# Substitutions in a minibinder against pyrroline-5-carboxylate reductase 3

The target was pyrroline-5-carboxylate reductase 3, an enzyme of proline biosynthesis, from the fish group Percomorphaceae. The sequence used may represent a single domain. The site spanned helices, strands and adjoining loops, with a largely hydrophobic surface interspersed with polar and acidic side chains.

Target sequence: MNLDAQQRIGFIGAGNMAFGIAKGMLSGNVLPANIKVSAPSSMNLGRFQELGISVTHSNTEVVCGSDVVFVAVKPHMIPRVLIEVSQHITKKQIIVSVAAGVTLAMLEELLPENSIVIRLMPNLPCLVQEGALLFALGTNAKGADGALLLSLLHCCGLVEEVPETWIDVHTGLSGSGVAFGAGKLLRDSGKHPAQLRAEVCTPGGTTIYGLHTLEQGGVRASVMSAVESATQRARDLGKK

The starting design was a helical minibinder of 71 residues: SEPVRIARFFVKAHIINVKFYLEYGVDVGLSREELEEMLRRLQELLEEVEDDFSPEEVAEILEKLFRILSN

Structure prediction before any mutation:
Amino acid sequence: MNLDAQQRIGFIGAGNMAFGIAKGMLSGNVLPANIKVSAPSSMNLGRFQELGISVTHSNTEVVCGSDVVFVAVKPHMIPRVLIEVSQHITKKQIIVSVAAGVTLAMLEELLPENSIVIRLMPNLPCLVQEGALLFALGTNAKGADGALLLSLLHCCGLVEEVPETWIDVHTGLSGSGVAFGAGKLLRDSGKHPAQLRAEVCTPGGTTIYGLHTLEQGGVRASVMSAVESATQRARDLGKK
Amino acid sequence: SEPVRIARFFVKAHIINVKFYLEYGVDVGLSREELEEMLRRLQELLEEVEDDFSPEEVAEILEKLFRILSN
Repeated sequence: MNLDAQQRIGFIGAGNMAFGIAKGMLSGNVLPANIKVSAPSSMNLGRFQELGISVTHSNTEVVCGSDVVFVAVKPHMIPRVLIEVSQHITKKQIIVSVAAGVTLAMLEELLPENSIVIRLMPNLPCLVQEGALLFALGTNAKGADGALLLSLLHCCGLVEEVPETWIDVHTGLSGSGVAFGAGKLLRDSGKHPAQLRAEVCTPGGTTIYGLHTLEQGGVRASVMSAVESATQRARDLGKK
Repeated sequence: SEPVRIARFFVKAHIINVKFYLEYGVDVGLSREELEEMLRRLQELLEEVEDDFSPEEVAEILEKLFRILSN
């Protein structure tokens, strides 16, 4: 209780996933006064303010004022955001990315050499605090950093630490389920019915598309490759 | 073992997803009946996972999971 109640928590990005995770933290032991959220516009910040959470338009303010920083921007924004705040990141902060498909290697290349980075993969039910979250420790993250993240997220859903290669396996398998949600969101958002064809929406395409924009092309091939890799990875792990 | 723990988590995660879709009426391109059948198959798969599974048995669980999610 006291450990996670004392942590200063930052969110760069104020989207639905950031909001869902923040609400889960508030249901646990994190105080609203210890959370700060940034976004480029005020549009999405109001709902955080209603919960007593501090808001700002400055990503730097979030990083400088936080012990744990969730980077909850869309994947394509990751390079811009991390470059912007890089000079303010030290060993003081744990950087937790929820960006779909962005690897620890990609994140670490954009940050100072000694940065503490964790890759977190939430799922859609995190929005109602009934999620299933996987995380993987980066090069400089230690067991204690993982334990802290587990403590912060325990009211968001089921949480498991895994090697990063298993996040990639889960992404491939979740890509099968994610197509369900992606099909719906594409119909609502884009008016591109050809991309909602059965091969993406029926054979287990992706469900995260509406929360994390993904390219539809190549999804089927990627899922088949991930399943083959997952099968081989499980066999390889058993040999060790 | 770690592979069994992770495979069990994956099956649980998809059960969670399908329950969410059913509860909140999320249109994922499947009928309610198709989602209910998927949930039933996932729950049966979860019951098949045993703590002492070999790596080959874990691989089979993951292949079954993929087939359930793909249909």

Each variant was made from the best design so far, the incumbent, and compared with it. All structures and binding outcomes here were computed rather than measured.

## Phe9Leu

Incorporating Phe9Leu was predicted to reduce affinity sharply. Phe9, in the binder's first helix, lay against target strand residues Ala132, Leu133, Leu134, Leu158 and Glu160. Leucine no longer reached Ala132 or Leu133. Binder Ile6 also lost target Val162, although binder Phe66 gained target Ser176. The broad aromatic ring probably covered the strands in a way that the smaller side chain could not. The starting design remained the incumbent.

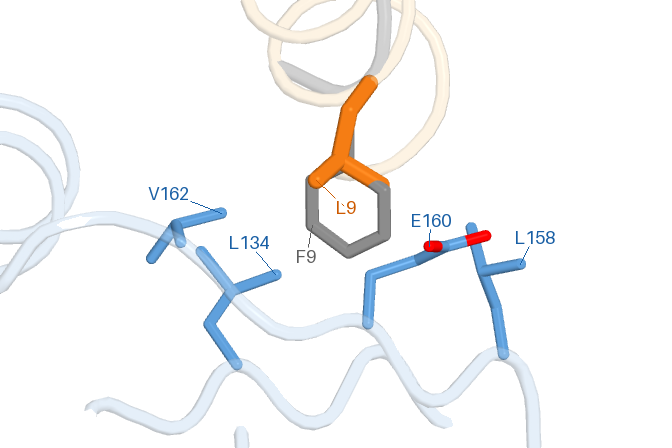
Phe9Leu with the old binder laid onto the new pose, showing the old side chain in gray, the new one in orange, and target Leu134, Leu158, Glu160 and Val162 in blue. In every panel, a dashed line is a polar contact in that particular model; the text counts only contacts that most of the models share.

## Leu65Asn

For the Leu65Asn variant, the computed verdict was an impaired binder. Leu65, in the binder's third helix, only grazed target Leu173. Asparagine made no consistent target contact, and the binder shifted on the target. With so little direct contact at stake, the leucine may have mattered for hydrophobic packing within the binder, which a polar amide would support poorly. Leu65 was kept.

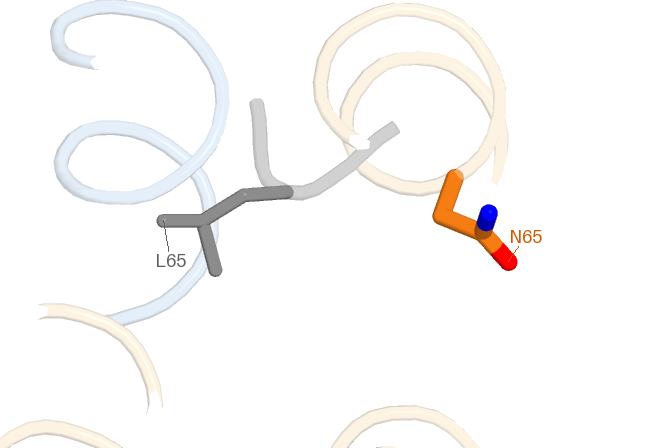
Leu65Asn with the old binder laid onto the new pose and no target residue near enough to draw.

## Leu65Tyr

The predicted affinity of the Leu65Tyr variant came out far behind that of the incumbent. Tyrosine, like leucine, merely brushed target Leu173, and the binder again changed position. Since both a small polar residue and a bulky aromatic one fared worse, leucine's shape and hydrophobicity may have helped hold the binding face in place. The substitution was dropped.

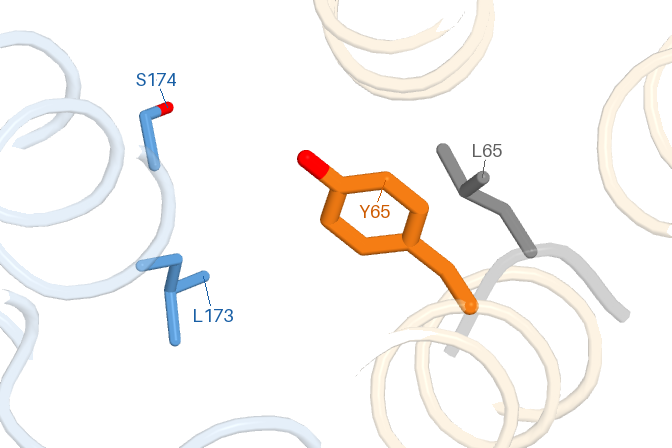
Leu65Tyr beside target Leu173 and Ser174.

## Phe66Leu

The modelled binding outlook for Phe66Leu was positive. Phe66, in the binder's third helix, rested against target Leu173. Leucine preserved that contact and also reached target Val219. A branched aliphatic side chain plausibly settled against these two aliphatic residues more readily than a rigid ring did. This variant became the incumbent, and Leu66 was carried forward.

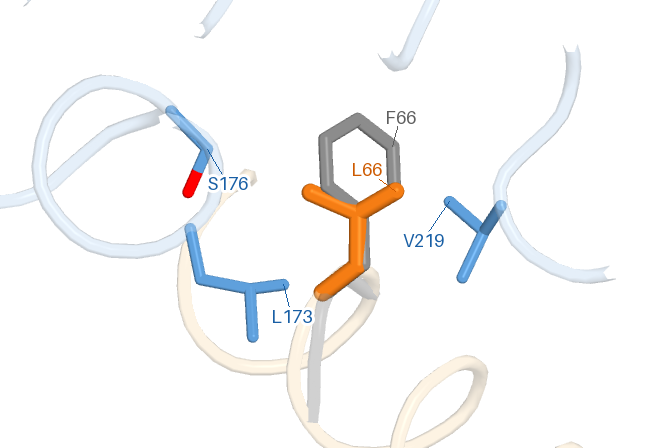
Phe66Leu with target Leu173, Ser176 and Val219, the old binder superimposed on the new pose.

## Tyr24Phe

Once Tyr24Phe was made, the binder was expected to grip the target more loosely than the incumbent did. Either ring at this first-helix position lay against target Val128, and the variant even added contacts from binder Pro3 to target Ala230 and from binder Phe9 to target Val159. The result suggested a role for the hydroxyl, but the contacts did not explain it. Tyr24 stayed.

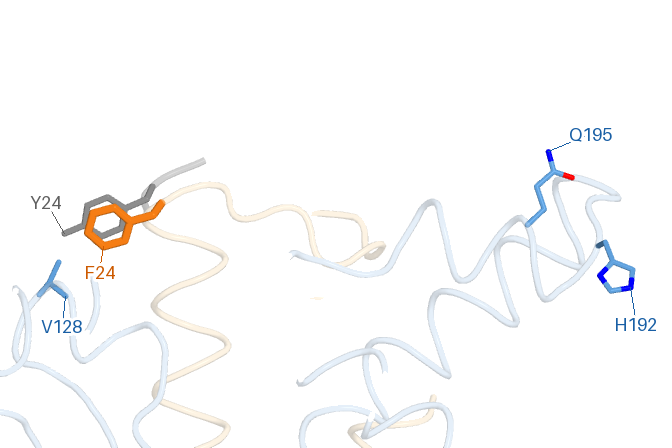
Tyr24Phe with target Val128, His192 and Gln195.

## Ala13Leu

Introducing Ala13Leu greatly reduced predicted affinity. Ala13, in the binder's first helix, sat just within reach of target Asn123, Ala132 and His170. Leucine pressed directly against Ala132 and His170, while binder Phe9 gained target Val159. The space was probably too tight for a large side chain, so the added contact may have amounted to crowding. Alanine was retained.

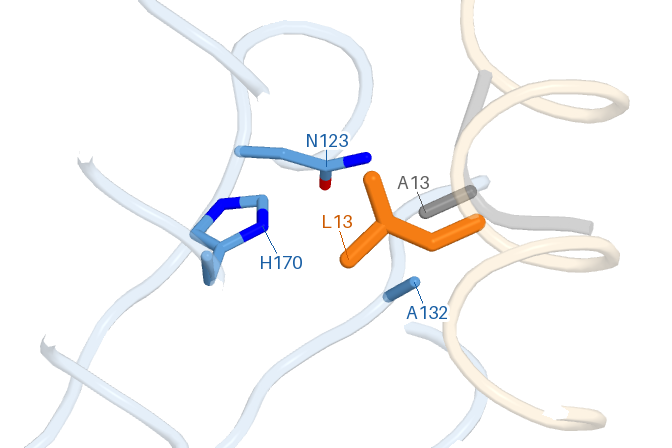
Ala13Leu among target Asn123, Ala132 and His170.

## Val26Ile

The prediction for Val26Ile was an equivalent binder. Neither valine nor isoleucine at this binder loop position made a lasting target contact, so the extra carbon presumably had little to act on. Binder His14 lost its contact with target Leu173 at no evident cost. The incumbent was unchanged.

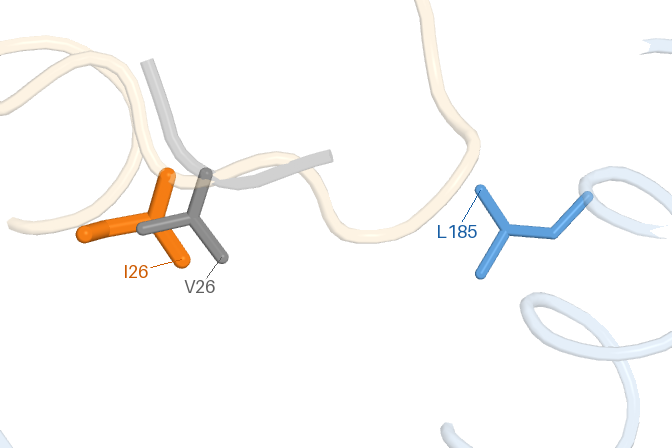
Val26Ile with target Leu185.

## Glu2Arg

Set against the incumbent, Glu2Arg came out behind in computed affinity. Glu2, at the start of the binder's first helix, leaned on target Pro163. Arginine kept that contact but brought a positive charge close to target Arg233. Losing the acid and adding repulsion likely outweighed a new contact between binder Phe9 and target Val159. Glu2 was kept.

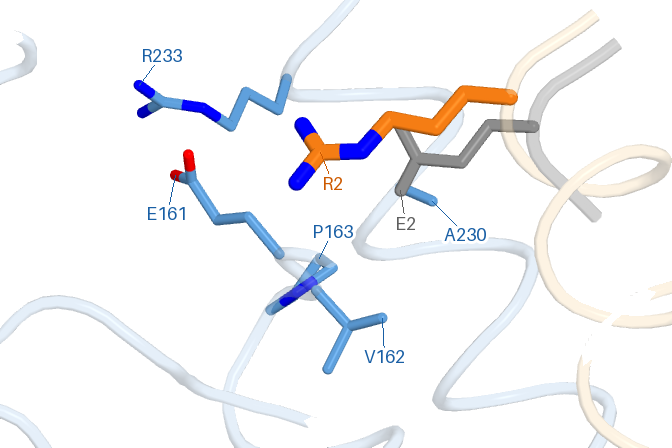
Glu2Arg with target Glu161, Val162, Pro163, Ala230 and Arg233.

## Lys12Ile

For Lys12Ile, the predicted binding outlook was neutral. Lys12, in the binder's first helix, lay along target Leu158, which the shorter isoleucine scarcely reached. Contacts from binder His14 to target Leu173 and from binder Ile16 to target Leu158 also disappeared. These contacts appeared dispensable, and greater hydrophobicity brought no net advantage. The substitution was not adopted.

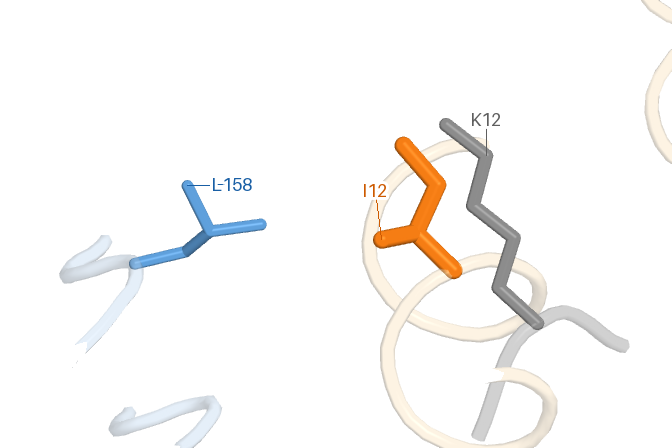
Lys12Ile next to target Leu158.

## Glu2Trp

With Glu2Trp in place, the modelled grip was looser than the incumbent's. Where glutamate had met only target Pro163, tryptophan spread over Val162, Pro163, Trp166 and Ala230, and binder Val28 gained target Phe180. The broader contact did not account for the decline. Both substitutions at this position removed a negative charge, which may have suited the start of a helix and the nearby target Arg233. Glutamate again stayed.

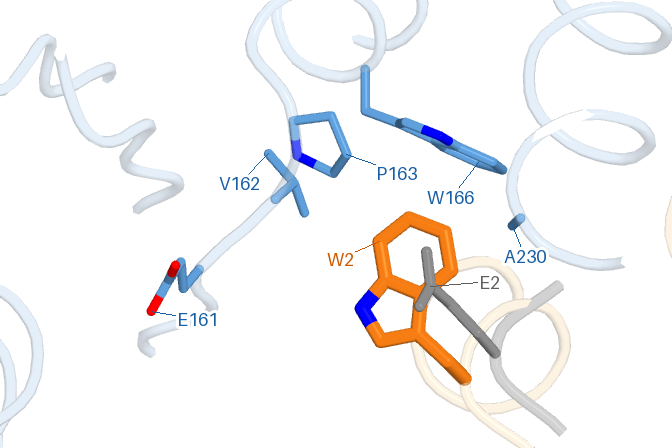
Glu2Trp with target Glu161, Val162, Pro163, Trp166 and Ala230.

## Leu62Asp

Incorporating Leu62Asp was predicted to cause a large loss of affinity. Leu62, in the binder's third helix, nestled against target Trp166 and Val223, whereas aspartate found no stable partner. The binder moved, and its Phe10 and Leu69 both lost target Leu173. New contacts from binder Val28 to target Phe180 and from binder Ser70 to target Leu186 did not compensate. A carboxylate is costly to bury, which probably made it a poor match for this hydrophobic patch. Leu62 was retained.

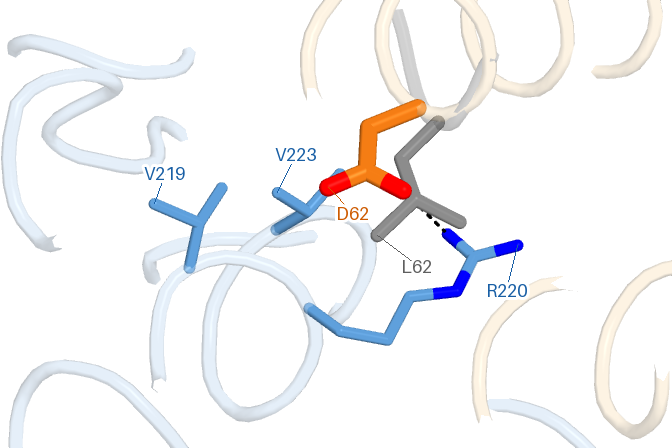
Leu62Asp with target Val219, Arg220 and Val223, the old binder laid onto the new pose.

## Asp27Val

The computed verdict on Asp27Val was weaker binding. Asp27, in a binder loop, lightly touched target Gly181 and Leu185, and valine held no regular contact at all. Such faint contacts offered little explanation, though aspartate may have suited the loop's shape or its exposure to water better. The variant was set aside.

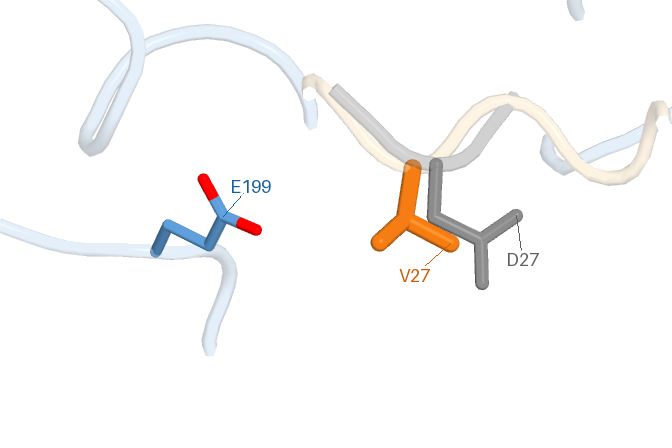
Asp27Val with target Glu199, the old binder superimposed on the new pose.

## Glu23Lys

The predicted affinity of Glu23Lys came out about even with the incumbent's. Glu23, in the binder's first helix, sat near the similarly charged target Glu130. Lysine removed that pairing but made only glancing contact with Glu130, and no salt bridge appeared. Water may have screened these charges enough for their signs to matter little. The incumbent kept Glu23.

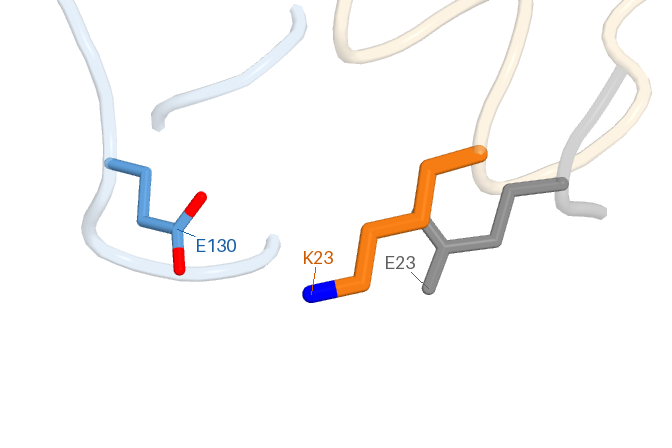
Glu23Lys beside target Glu130.

## Ala13Gly

The computed outlook for binding with Ala13Gly was negative. Glycine preserved alanine's faint contacts with target Asn123 and Ala132 but not the one with His170, and binder Lys12 lost target Leu158. Glycine also tends to destabilize helices. Taken with Ala13Leu, this suggested that a methyl group was about the size the space allowed while still supporting the first helix. Ala13 stayed.

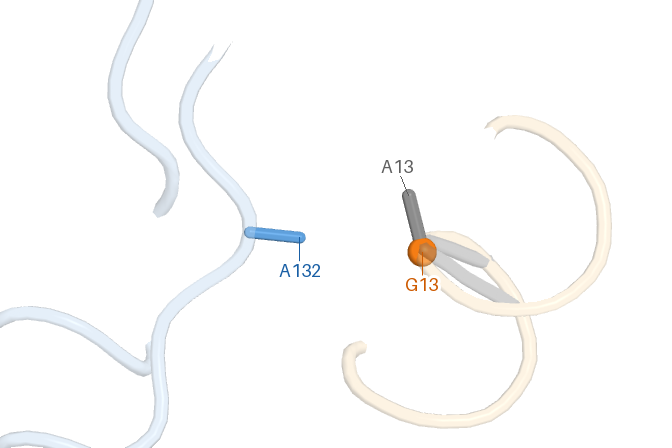
Ala13Gly with target Ala132, the old binder laid onto the new pose.

## Phe9Tyr

Once Phe9Tyr was made, the binder was predicted to hold the target less tightly than the incumbent did. Tyrosine maintained the ring's contacts with target Ala132, Leu134, Leu158 and Glu160 and added a hydrogen bond to the backbone of target Leu133. Elsewhere, binder His14 lost target Leu173. The new bond may not have repaid the cost of stripping water from the hydroxyl. Together with Phe9Leu, this pointed to a preference for a nonpolar aromatic ring, and Phe9 was kept.

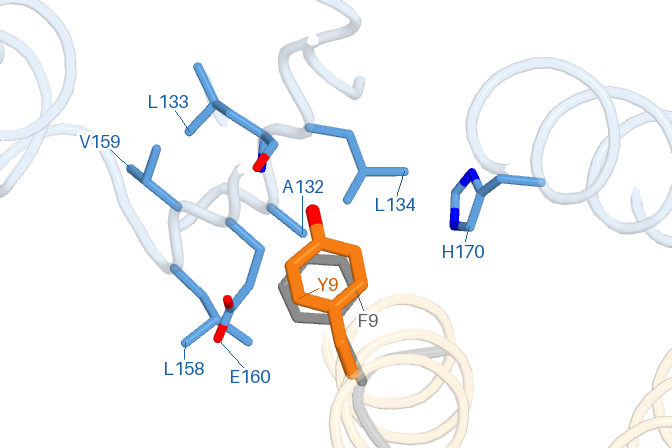
Phe9Tyr with target Ala132, Leu133, Leu134, Leu158, Val159, Glu160 and His170.

## Ile6Ala

Introducing Ile6Ala cut the modelled affinity severely. Ile6, in the binder's first helix, bridged target Val162 and Trp166, while alanine reached only Trp166. The binder shifted, and its Val28 picked up target Phe180. Isoleucine's hydrophobic bulk likely anchored this end of the helix. The substitution was discarded.

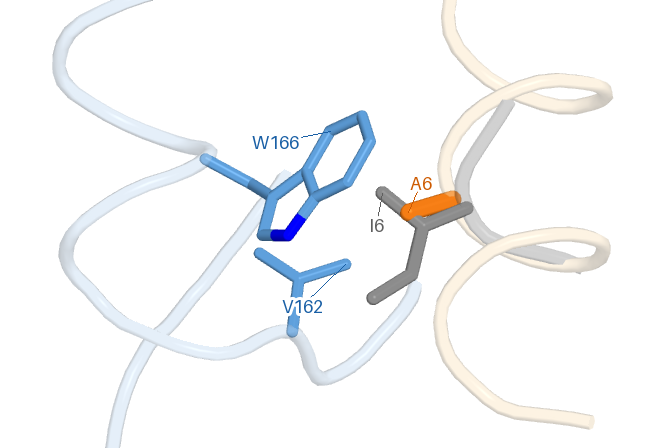
Ile6Ala with target Val162 and Trp166, the old binder superimposed on the new pose.

## Phe10Ile

For Phe10Ile, the predicted verdict was an improved binder. Phe10, in the binder's first helix, contacted target Trp166, Val169, His170 and Leu173, and isoleucine retained only Trp166 and His170. The binder settled into a different position, in which its Phe9 gained target Val159, its Lys12 lost target Leu158 and its His14 lost target Leu173. The contacts alone did not explain the gain, but the smaller side chain may have let the helix seat more comfortably. This variant became the incumbent.

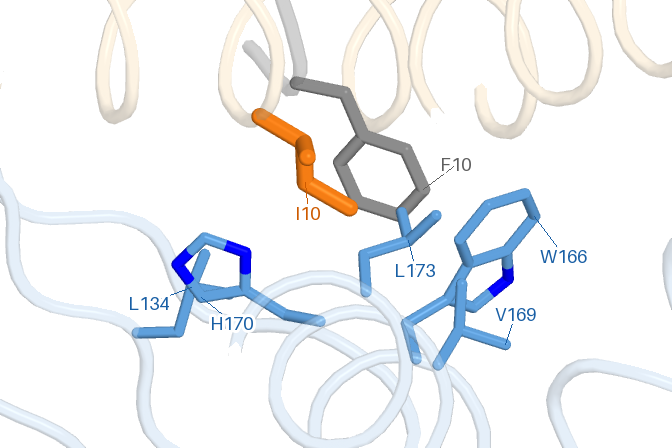
Phe10Ile with target Leu134, Trp166, Val169, His170 and Leu173.

## Phe10Ile+Phe66Leu

The best design overall carried Phe10Ile+Phe66Leu. It was predicted to bind far better than the starting design, and its interface was modelled with confidence.

Final sequence: SEPVRIARFIVKAHIINVKFYLEYGVDVGLSREELEEMLRRLQELLEEVEDDFSPEEVAEILEKLLRILSN

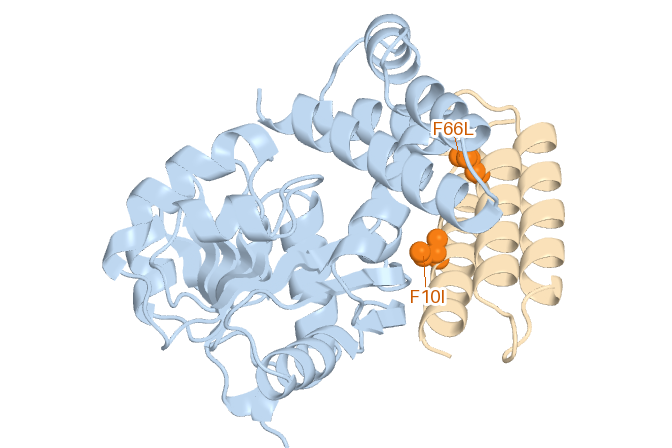
The whole final complex, with the target in pale blue, the binder in pale orange, and the side chains from Phe10Ile+Phe66Leu as orange spheres.

## What the target wanted from a binder

The predictions favored a mainly hydrophobic face built from the binder's first and third helices. Its clearest anchors were a bulky aliphatic residue at position 6 against target Val162 and Trp166, phenylalanine at 9 across the target strands, and leucine at 62 against target Trp166 and Val223. Against the target helix bearing Trp166, His170 and Leu173, branched aliphatic side chains did better than phenylalanine, with isoleucine at binder position 10 and leucine at 66.

Farther along the first helix, binder Asn17 hydrogen-bonded to target Asn123, while binder Ile16, Phe20 and Tyr24 together covered target Leu124, Pro125 and Val128. Binder His14 met target His170 and Ser174, and binder Leu69 met target Leu173. Of these binder positions only 24 was varied, and tyrosine was preferred to phenylalanine. The predictions also favored keeping alanine at 13, leucine at 65 and acidic residues at 2 and 27, despite their limited contact.

Changes to avoid in the binder were shrinking the anchors at 6 and 9, adding a hydroxyl at 9, placing an acid at 62, and either enlarging or removing the side chain at 13. The substitutions tried at 12, 23 and 26 made little difference. Overall, predicted binding appeared to depend more on how well each side chain fitted than on how much of the target it touched.